# Substitutions in a minibinder against an F5/8 type C domain-containing protein

A β-sheet face that mixes exposed hydrophobic side chains with amides and charges poses a double problem: a binder must cover the nonpolar groups while leaving the polar ones suitable partners. Here that face belongs to an F5/8 type C domain-containing protein from Gammaproteobacteria, and a 67-residue minibinder meets it with two helices. All structures and outcomes are computed, and none has been tested by experiment.

Target sequence: MGLLSKTISKLAPAQYLPSSGNPGQDDFSWSVSLNLGVWLKIETKNVQSLTLYIEYFDSRGKQLLLVDTQLQDGDTEILFSNLVKVPIKGSISDVSLLISYADPSFNFQIDELFIRVIEPPSDPTRLRKIS

Starting binder: MSDDKASQIVFRIMFKKLVKKFRKEGKSEKEIRKKGVEFWEFFFSLLEAKFSPEEIFKELLEFIKKN

The predicted pose of the binder on its target:
């Protein structure tokens, strides 16, 4: 059985991803780090691997970045969560999330979607008091 | 395994624990979803603060106990 995919969200780059640091050069390499979470409510009962990807375009063309893979073994809820570094050459566009699956009966809804750009803390001792 | 991977495994385990606890308590799906979002946002703040996987485990467990 071949793999199937479904786009679950389209993301505006300016909203979640900063612009490149050198906008005049197509081959400039940079990256952005994201904490990404997708909460699935699954309407079907399946046994399969599910994979979350970021799909985007840069100067290299279409890119697929694996975010997380989980086994669904009859589960009706799955939370994808991962910290990912998105490598980019030049400008980035057409950013979307997609889920890859094998079972054609697979059906789901997105309960929540979480995307945060990760920045290093400026004062780690102050931030460690989060409780 | 890297600290980032370990922290994600801890979060996934603790998230399942939170949801199971709330379902056993009979909480509504709306309330479970709201708390799940709060739990994920709390986890994110710990990652930003560079907490170790062990520190994250302790903080997430305390979140579950308080809620």
């Amino acid at each position: 059985m071949g793999l199937l995919s479904k786009t679950i969200s389209k993301l505006a780059p300016a909203q979640y991803l900063p612009s490149s640091g050198n906008p005049g050069q197509d081959d400039f390499s940079w990256s952005v780090s994201l904490n990404l979470g997708v909460w699935l409510k699954i309407e079907t009962k399946n046994v399969q691997s599910l994979t979350l990807y970021i799909e985007y375009f840069d100067s290299r063309g279409k890119q697929l970045l694996l975010v997380d893979t989980q086994l669904q073994d009859g589960d009706t809820e799955i939370l994808f969560s991962n910290l990912v570094k998105v490598p980019i050459k030049g400008s980035i566009s057409d950013v979307s999330l997609l889920i890859s699956y094998a079972d054609p009966s697979f059906n789901f809804q997105i309960d929540e979607l979480f995307i945060r750009v990760i920045e290093p803390p400026s004062d780690p001792t102050r931030l460690r008091k989060i409780s | 395994m890297s600290d980032d991977k370990a922290s994600q495994i801890v979060f996934r385990i603790m998230f399942k624990k939170l949801v199971k606890k709330f379902r056993k308590e009979g909480k509504s799906e709306k309330e479970i979803r709201k708390k799940g979002v709060e739990f994920w946002e709390f986890f994110f703040s710990l990652l930003e603060a560079k907490f170790s996987p062990e520190e994250i485990f302790k903080e997430l467990l305390e979140f579950i106990k308080k809620n």

Initially, the binder's first helix lies over target Trp39, Leu79 and Ser81, while its second reaches target Asn35, Phe114 and Arg116. Each step makes substitutions in the parent sequence, the best binder so far, and is compared with it.

## F43Y

Binder Phe43 only grazes target Asn35 and Ser81. With F43Y, the design comes out behind in the prediction. Tyr43 finds no lasting partner, and although binder Gln8 gains a hydrogen bond to the target Ser81 backbone, binder Glu41 loses its salt bridge to target Arg116. That loss may explain the setback.

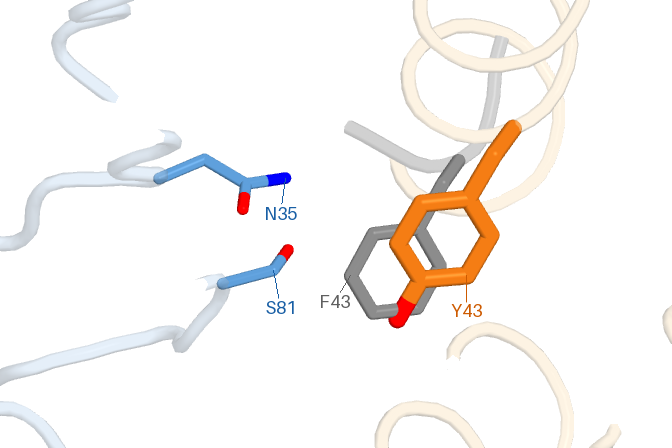
F43Y near target Asn35 and Ser81, with the old side chain gray, the new one orange and target residues blue. These views use one predicted model apiece and draw its polar contacts as dashes; the text goes by what most predictions agree on, which may be fewer bonds.

## Q8F+L47R+F51W

Binder Gln8 hydrogen-bonds to target Ser81 and touches Asn82, Leu47 brushes target Asn35, and Phe51 has no consistent target contact. The calculation disfavors the combination and cannot place it reliably. Losing the Gln8 hydrogen bond is one possible cause among several.

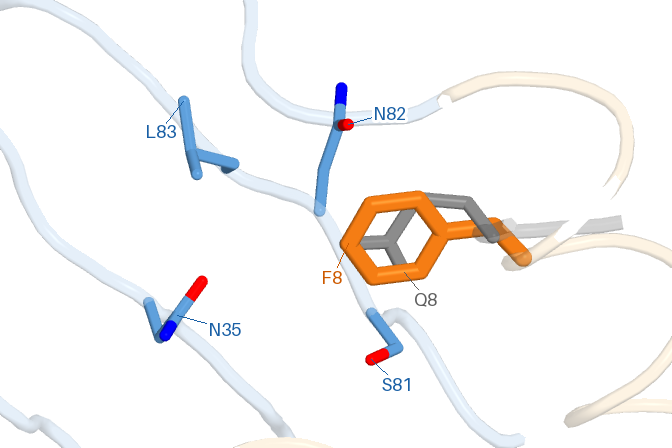
Q8F with target Asn35, Ser81, Asn82 and Leu83.

## R33P

Binder Arg33 forms a salt bridge with target Asp111 and lies against Trp39 and Glu112. The proline variant is predicted to bind more weakly, and its placement is uncertain. Proline removes the charge and lacks a backbone NH, so it probably also disturbs the second helix.

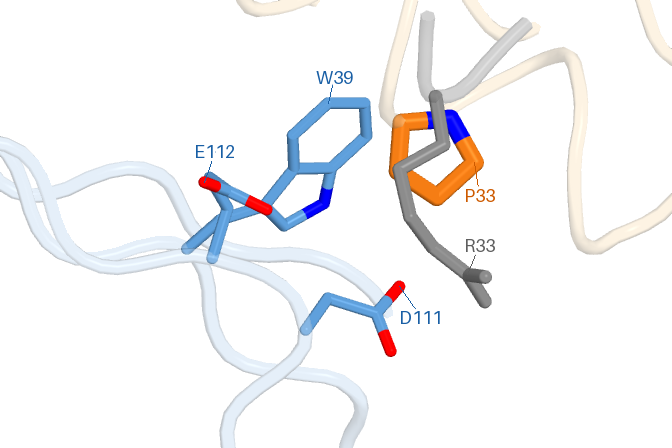
R33P with target Trp39, Asp111 and Glu112.

## I32T+V37M+W40I

Binder Ile32 rests on target Trp39, and Val37 on target Glu112 and Phe114. Binder Trp40 spans target Asn35, Leu36, Gly37 and Phe114 and hydrogen-bonds to Ser81. This variant falls far behind in the prediction, with no dependable binding geometry. Reduced nonpolar coverage could contribute, but the three effects cannot be separated.

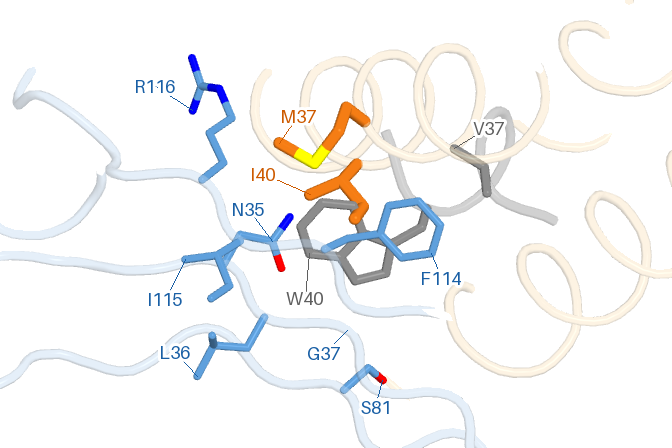
W40I and V37M with target residues including Leu36, Ser81 and Phe114.

## D4N+V37M+W40V

Binder Asp4 lightly touches target Leu83, Val37 meets target Glu112 and Phe114, and Trp40 covers the middle of the site. The calculation strongly favors this variant, which becomes the parent sequence.

Asn4 hydrogen-bonds to target Asn82 and the Leu83 backbone, Met37 keeps the valine's partners, and Val40 retains only target Phe114. Binder Phe44 now reaches target Leu36, Ser45 hydrogen-bonds to target Arg116, and Glu48 to target Asn35, while Arg33 leaves target Trp39. Removing the bulky indole may let the helix settle closer, but no substitution is isolated. The previous step also includes Met37 and shrinks residue 40, so those features alone do not guarantee a gain.

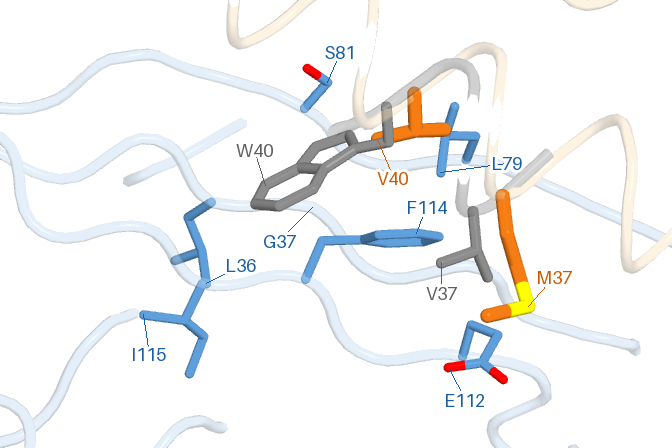
W40V and V37M with target residues including Leu36, Glu112 and Phe114.

## E48Q

Binder Glu48 hydrogen-bonds to target Asn35, forms a salt bridge with Arg116 and contacts Ile118. Much weaker binding is predicted for E48Q. Gln48 keeps only the Ile118 contact, and binder Ser45 loses its hydrogen bond to target Arg116. Because glutamine is nearly the same shape, the carboxylate appears to be what matters.

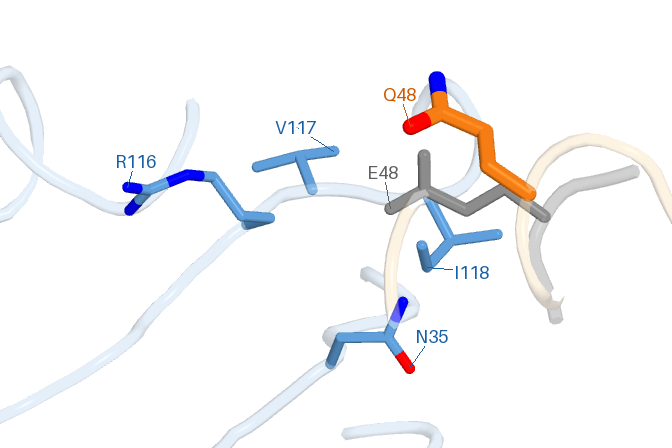
E48Q with target Asn35, Arg116, Val117 and Ile118.

## F44I

The ring of binder Phe44 lies across target Asn35, Leu36, Phe114 and Arg116. Isoleucine puts the design far behind in the prediction and leaves its position unresolved. Hydrophobicity alone seems insufficient, probably because a short, branched side chain cannot cover the same surface as a flat ring.

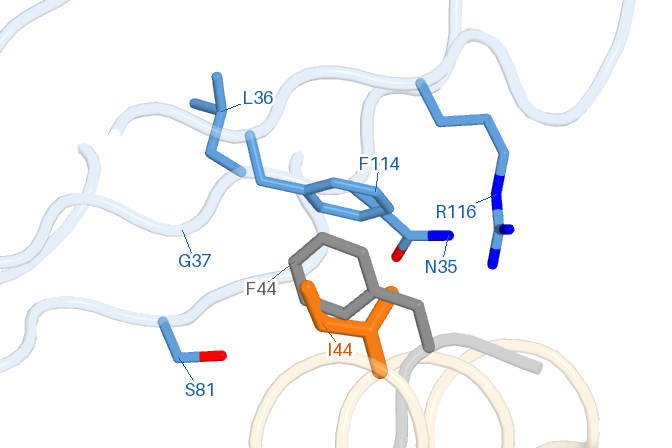
F44I with target residues including Asn35, Leu36, Phe114 and Arg116.

## F11Y+R33E+F44T

Binder Phe11 sits on target Leu79 and Ser81, Arg33 pairs with target Asp111, and Phe44 covers the patch around target Leu36. The calculation strongly disfavors the set and yields no trustworthy complex. Glu33 would face acidic target residues and Thr44 removes the ring, either of which could be costly.

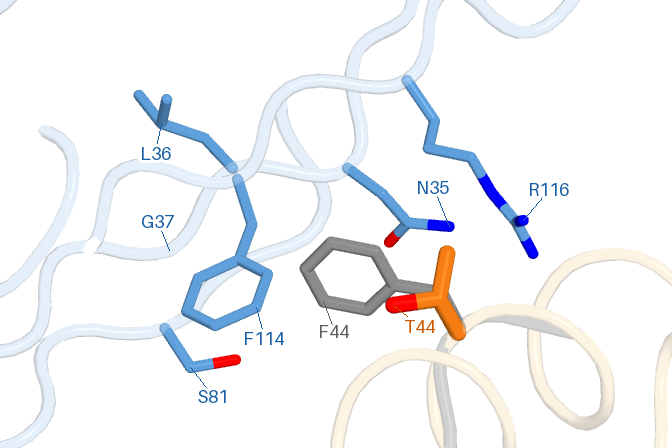
F44T overlaid on the parent's pose, with target residues including Asn35, Leu36, Phe114 and Arg116.

## R12Q

Binder Arg12 makes a salt bridge with target Asp68 and touches Gln70. The glutamine variant is predicted to bind more tightly and is carried forward. Gln12 trades those contacts for a hydrogen bond to the target Leu79 backbone. A short link to the strand's relatively rigid backbone may be worth more than a flexible ion pair.

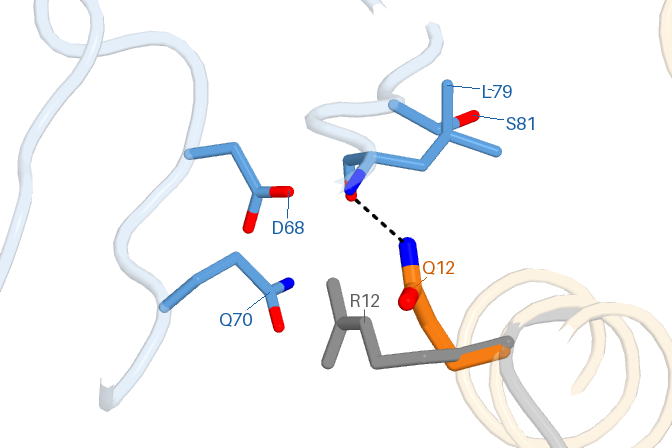
R12Q with target Asp68, Gln70, Leu79 and Ser81.

## Q12S+F43Y+E48Q

Binder Gln12 bonds to the target Leu79 backbone, Phe43 skims target Ser81, and Glu48 engages target Arg116 and Ile118. Together the substitutions come out far behind in the prediction, without a reliable docking arrangement. F43Y and E48Q are each disfavored alone, so little can be concluded about Ser12.

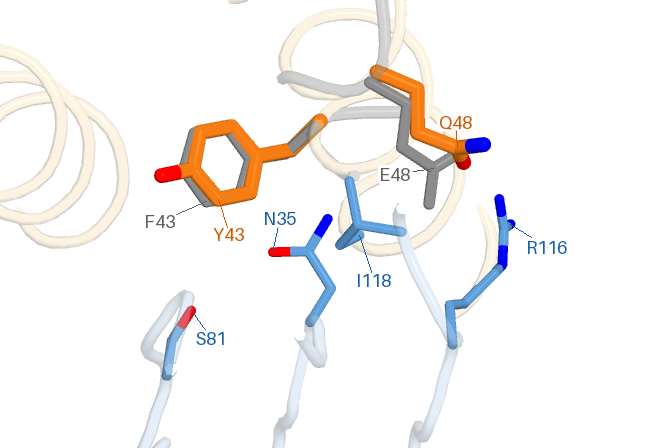
E48Q and F43Y overlaid on the parent's pose, with target Asn35, Ser81, Arg116 and Ile118.

## R23Y+F44W+L47I

Binder Arg23 pairs with target Glu77 but lies near the like-charged Lys41. Binder Phe44 covers its patch, and Leu47 grazes target Asn35. The variant is predicted to bind much more weakly.

Tyr23 hydrogen-bonds to target Glu77, Trp44 keeps the phenylalanine's partners and adds target Ile115, and Ile47 remains marginal. Binder Asn4, however, loses its bond to the target Leu83 backbone. The larger ring might disturb the fit, or the lost salt bridge might be responsible.

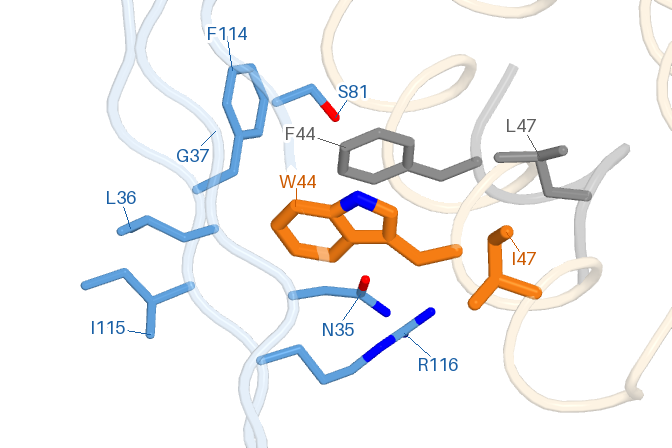
F44W and L47I with target residues including Asn35, Phe114, Ile115 and Arg116.

## N4L

Binder Asn4 hydrogen-bonds to target Asn82 and the backbone of Leu83, which it also rests against. Leucine is heavily disfavored by the calculation, and the binder's location becomes uncertain. Leucine is similar in size but its side chain cannot hydrogen-bond, suggesting that the amide anchors this end of the first helix.

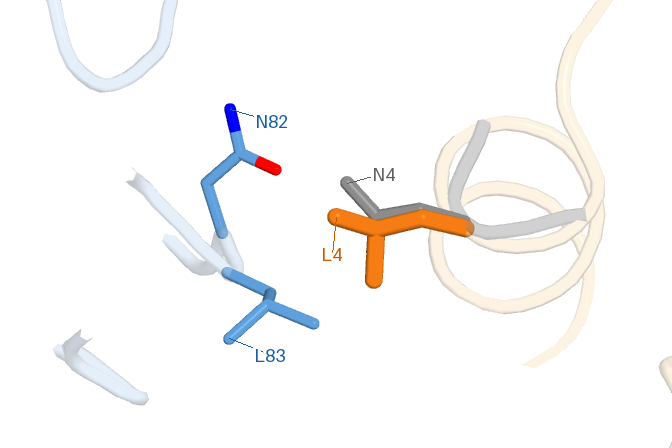
N4L overlaid on the parent's pose, with target Asn82 and Leu83.

## N4R+Q12Y+E48N

Binder Asn4 bonds to target Asn82 and Leu83, Gln12 to the target Leu79 backbone, and Glu48 pairs with target Arg116. Predicted binding is far weaker after these substitutions, and no credible complex emerges. Three polar anchors change together, although losing the charge at position 48 could suffice, as E48Q suggests.

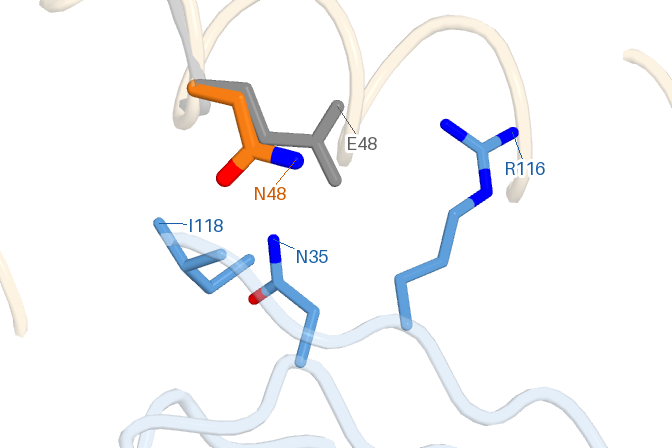
E48N overlaid on the parent's pose, with target Asn35, Arg116 and Ile118.

## V19L+S45D+K50G

In the parent sequence, binder Val19, Ser45 and Lys50 make only glancing contact with target Glu77, Arg116 and Glu119, respectively. The combination comes out ahead in the prediction and becomes the parent sequence.

Leu19 reaches target Trp39, Asp45 forms a salt bridge with target Arg116, and Gly50, in a loop, has no persistent contact. The backbone of binder Glu41 gains a hydrogen bond to target Arg116, while binder Gln8 loses touch with target Asn82. Better coverage of the indole and another acid beside the arginine are both plausible contributors.

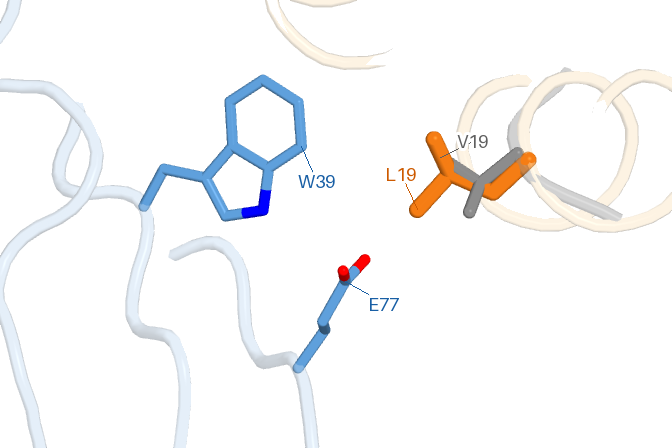
V19L with target Trp39 and Glu77.

## L19M+F44Q+L47F

Binder Leu19 rests on target Trp39, Phe44 spans target Asn35, Leu36, Phe114 and Arg116, and Leu47 brushes target Asn35. The calculation strongly disfavors this variant and cannot settle its orientation. Replacing the ring with polar Gln44 is a likely cause, though it is not tested alone.

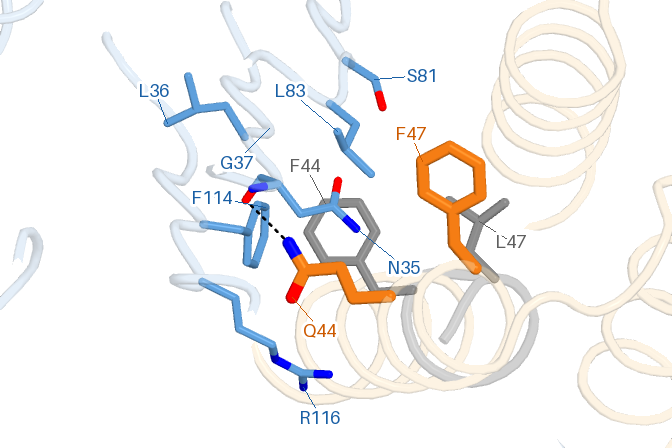
F44Q and L47F with target residues including Asn35, Leu36, Leu83 and Phe114.

## R33I+F44E+D45E

Binder Arg33 now bridges target Asp111 and Glu112 and bonds to the Asp111 backbone. Binder Phe44 covers its patch, and Asp45 pairs with target Arg116. The design drops far behind in the prediction, with no reliable placement. Ile33 cannot form salt bridges and Glu44 would put a charge against nonpolar surface, so the milder D45E cannot be judged.

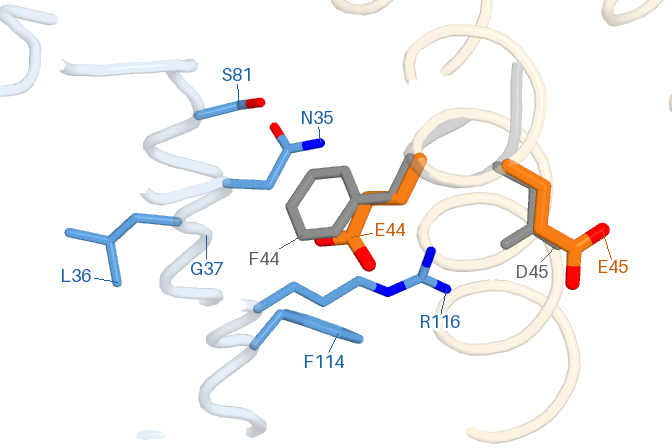
F44E and D45E overlaid on the parent's pose, with target residues including Leu36, Phe114 and Arg116.

## N4L+R33W+D45W

Binder Asn4 bonds to target Asn82 and Leu83, Arg33 to target Asp111 and Glu112, and Asp45 to target Arg116. The prediction is for much weaker binding, with the geometry left in doubt. N4L is already costly alone, and the tryptophans presumably compound this by removing complementary charges.

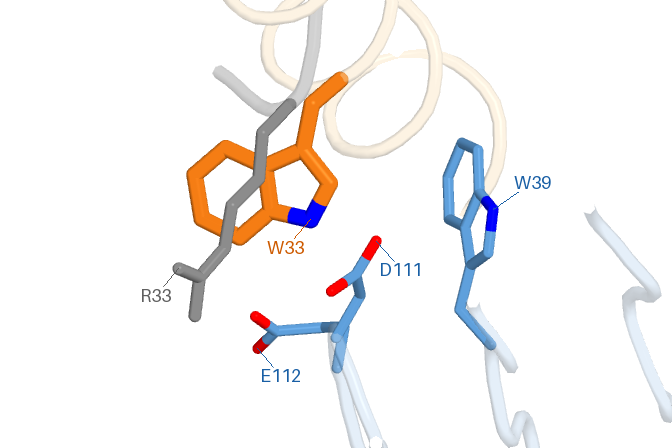
R33W with target Trp39, Asp111 and Glu112.

## R33K+G36K+E48G

Binder Arg33 pairs with target Asp111 and Glu112, Gly36 grazes target Trp39, and Glu48 engages target Asn35, Arg116 and Ile118. This set is strongly disfavored by the calculation.

The binder shifts. Lys33 merely touches target Glu112, Lys36 lies on target Trp39 and takes over the Asp111 salt bridge, and Gly48 holds no contact. Binder Phe44 reaches target Asn82, but Asn4 loses its bond to the target Leu83 backbone. The relocated salt bridge apparently cannot offset these losses.

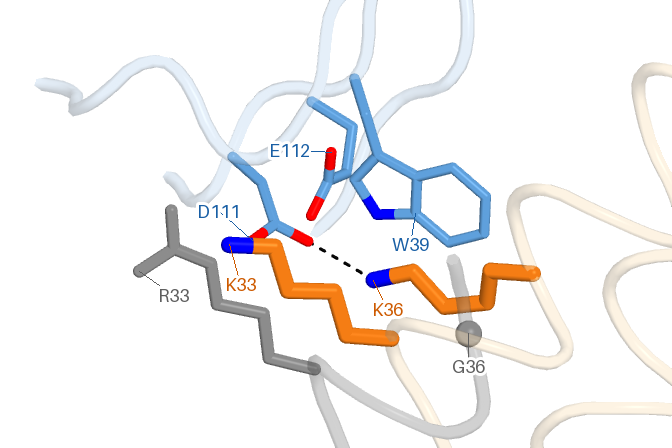
R33K and G36K with target Trp39, Asp111 and Glu112.

## E48H

Binder Glu48 links target Asn35 and Arg116 while touching Ile118. With histidine, the design is predicted to bind more weakly. His48 keeps only the Ile118 contact, and the binder Glu41 backbone loses its hydrogen bond to target Arg116. The penalty is milder than for glutamine in an earlier parent, but again points to the missing negative charge.

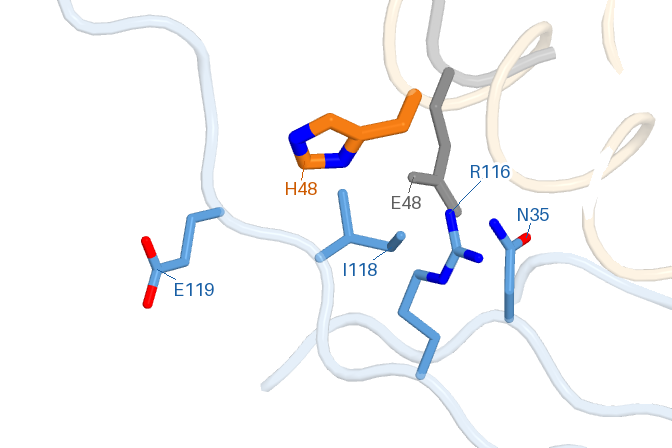
E48H with target Asn35, Arg116, Ile118 and Glu119.

## The resulting design and what the target wants

The best design carries D4N+R12Q+V19L+V37M+W40V+S45D+K50G. It comes out far ahead of the starting binder in the prediction, with a confidently modelled interface.

Final binder: MSDNKASQIVFQIMFKKLLKKFRKEGKSEKEIRKKGMEFVEFFFDLLEAGFSPEEIFKELLEFIKKN

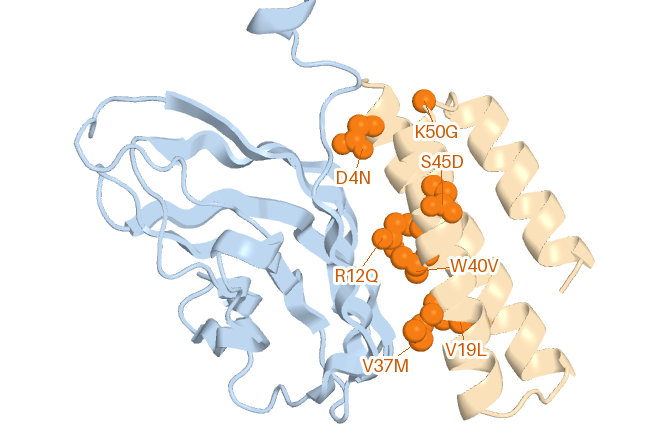
The whole final complex, with the target pale blue, the binder pale orange and side chains that differ from the start as orange spheres.

The predictions favor a nonpolar center held by specific polar contacts. Single substitutions give the clearest support to binder Phe44 over target Leu36 and Phe114, Glu48 beside target Asn35 and Arg116, Asn4 at target Asn82 and Leu83, and Gln12 at the target Leu79 backbone.

Other preferences rest on modelled contacts or combined substitutions. Binder Phe11, Phe15 and Leu19 cover target Leu79 and Trp39, while Met37 and a compact Val40 meet target Phe114. Binder Glu41 and Asp45 add negative charge around target Arg116, Arg33 complements target Asp111 and Glu112, and Gln8 hydrogen-bonds to target Ser81.

The calculations argue against neutralizing binder position 48, making position 4 hydrophobic, placing proline at 33 or tyrosine at 43, and replacing Phe44, since every variant that does so falls behind. Matching shape and polarity to each patch appears to matter more than adding bulk or keeping every salt bridge.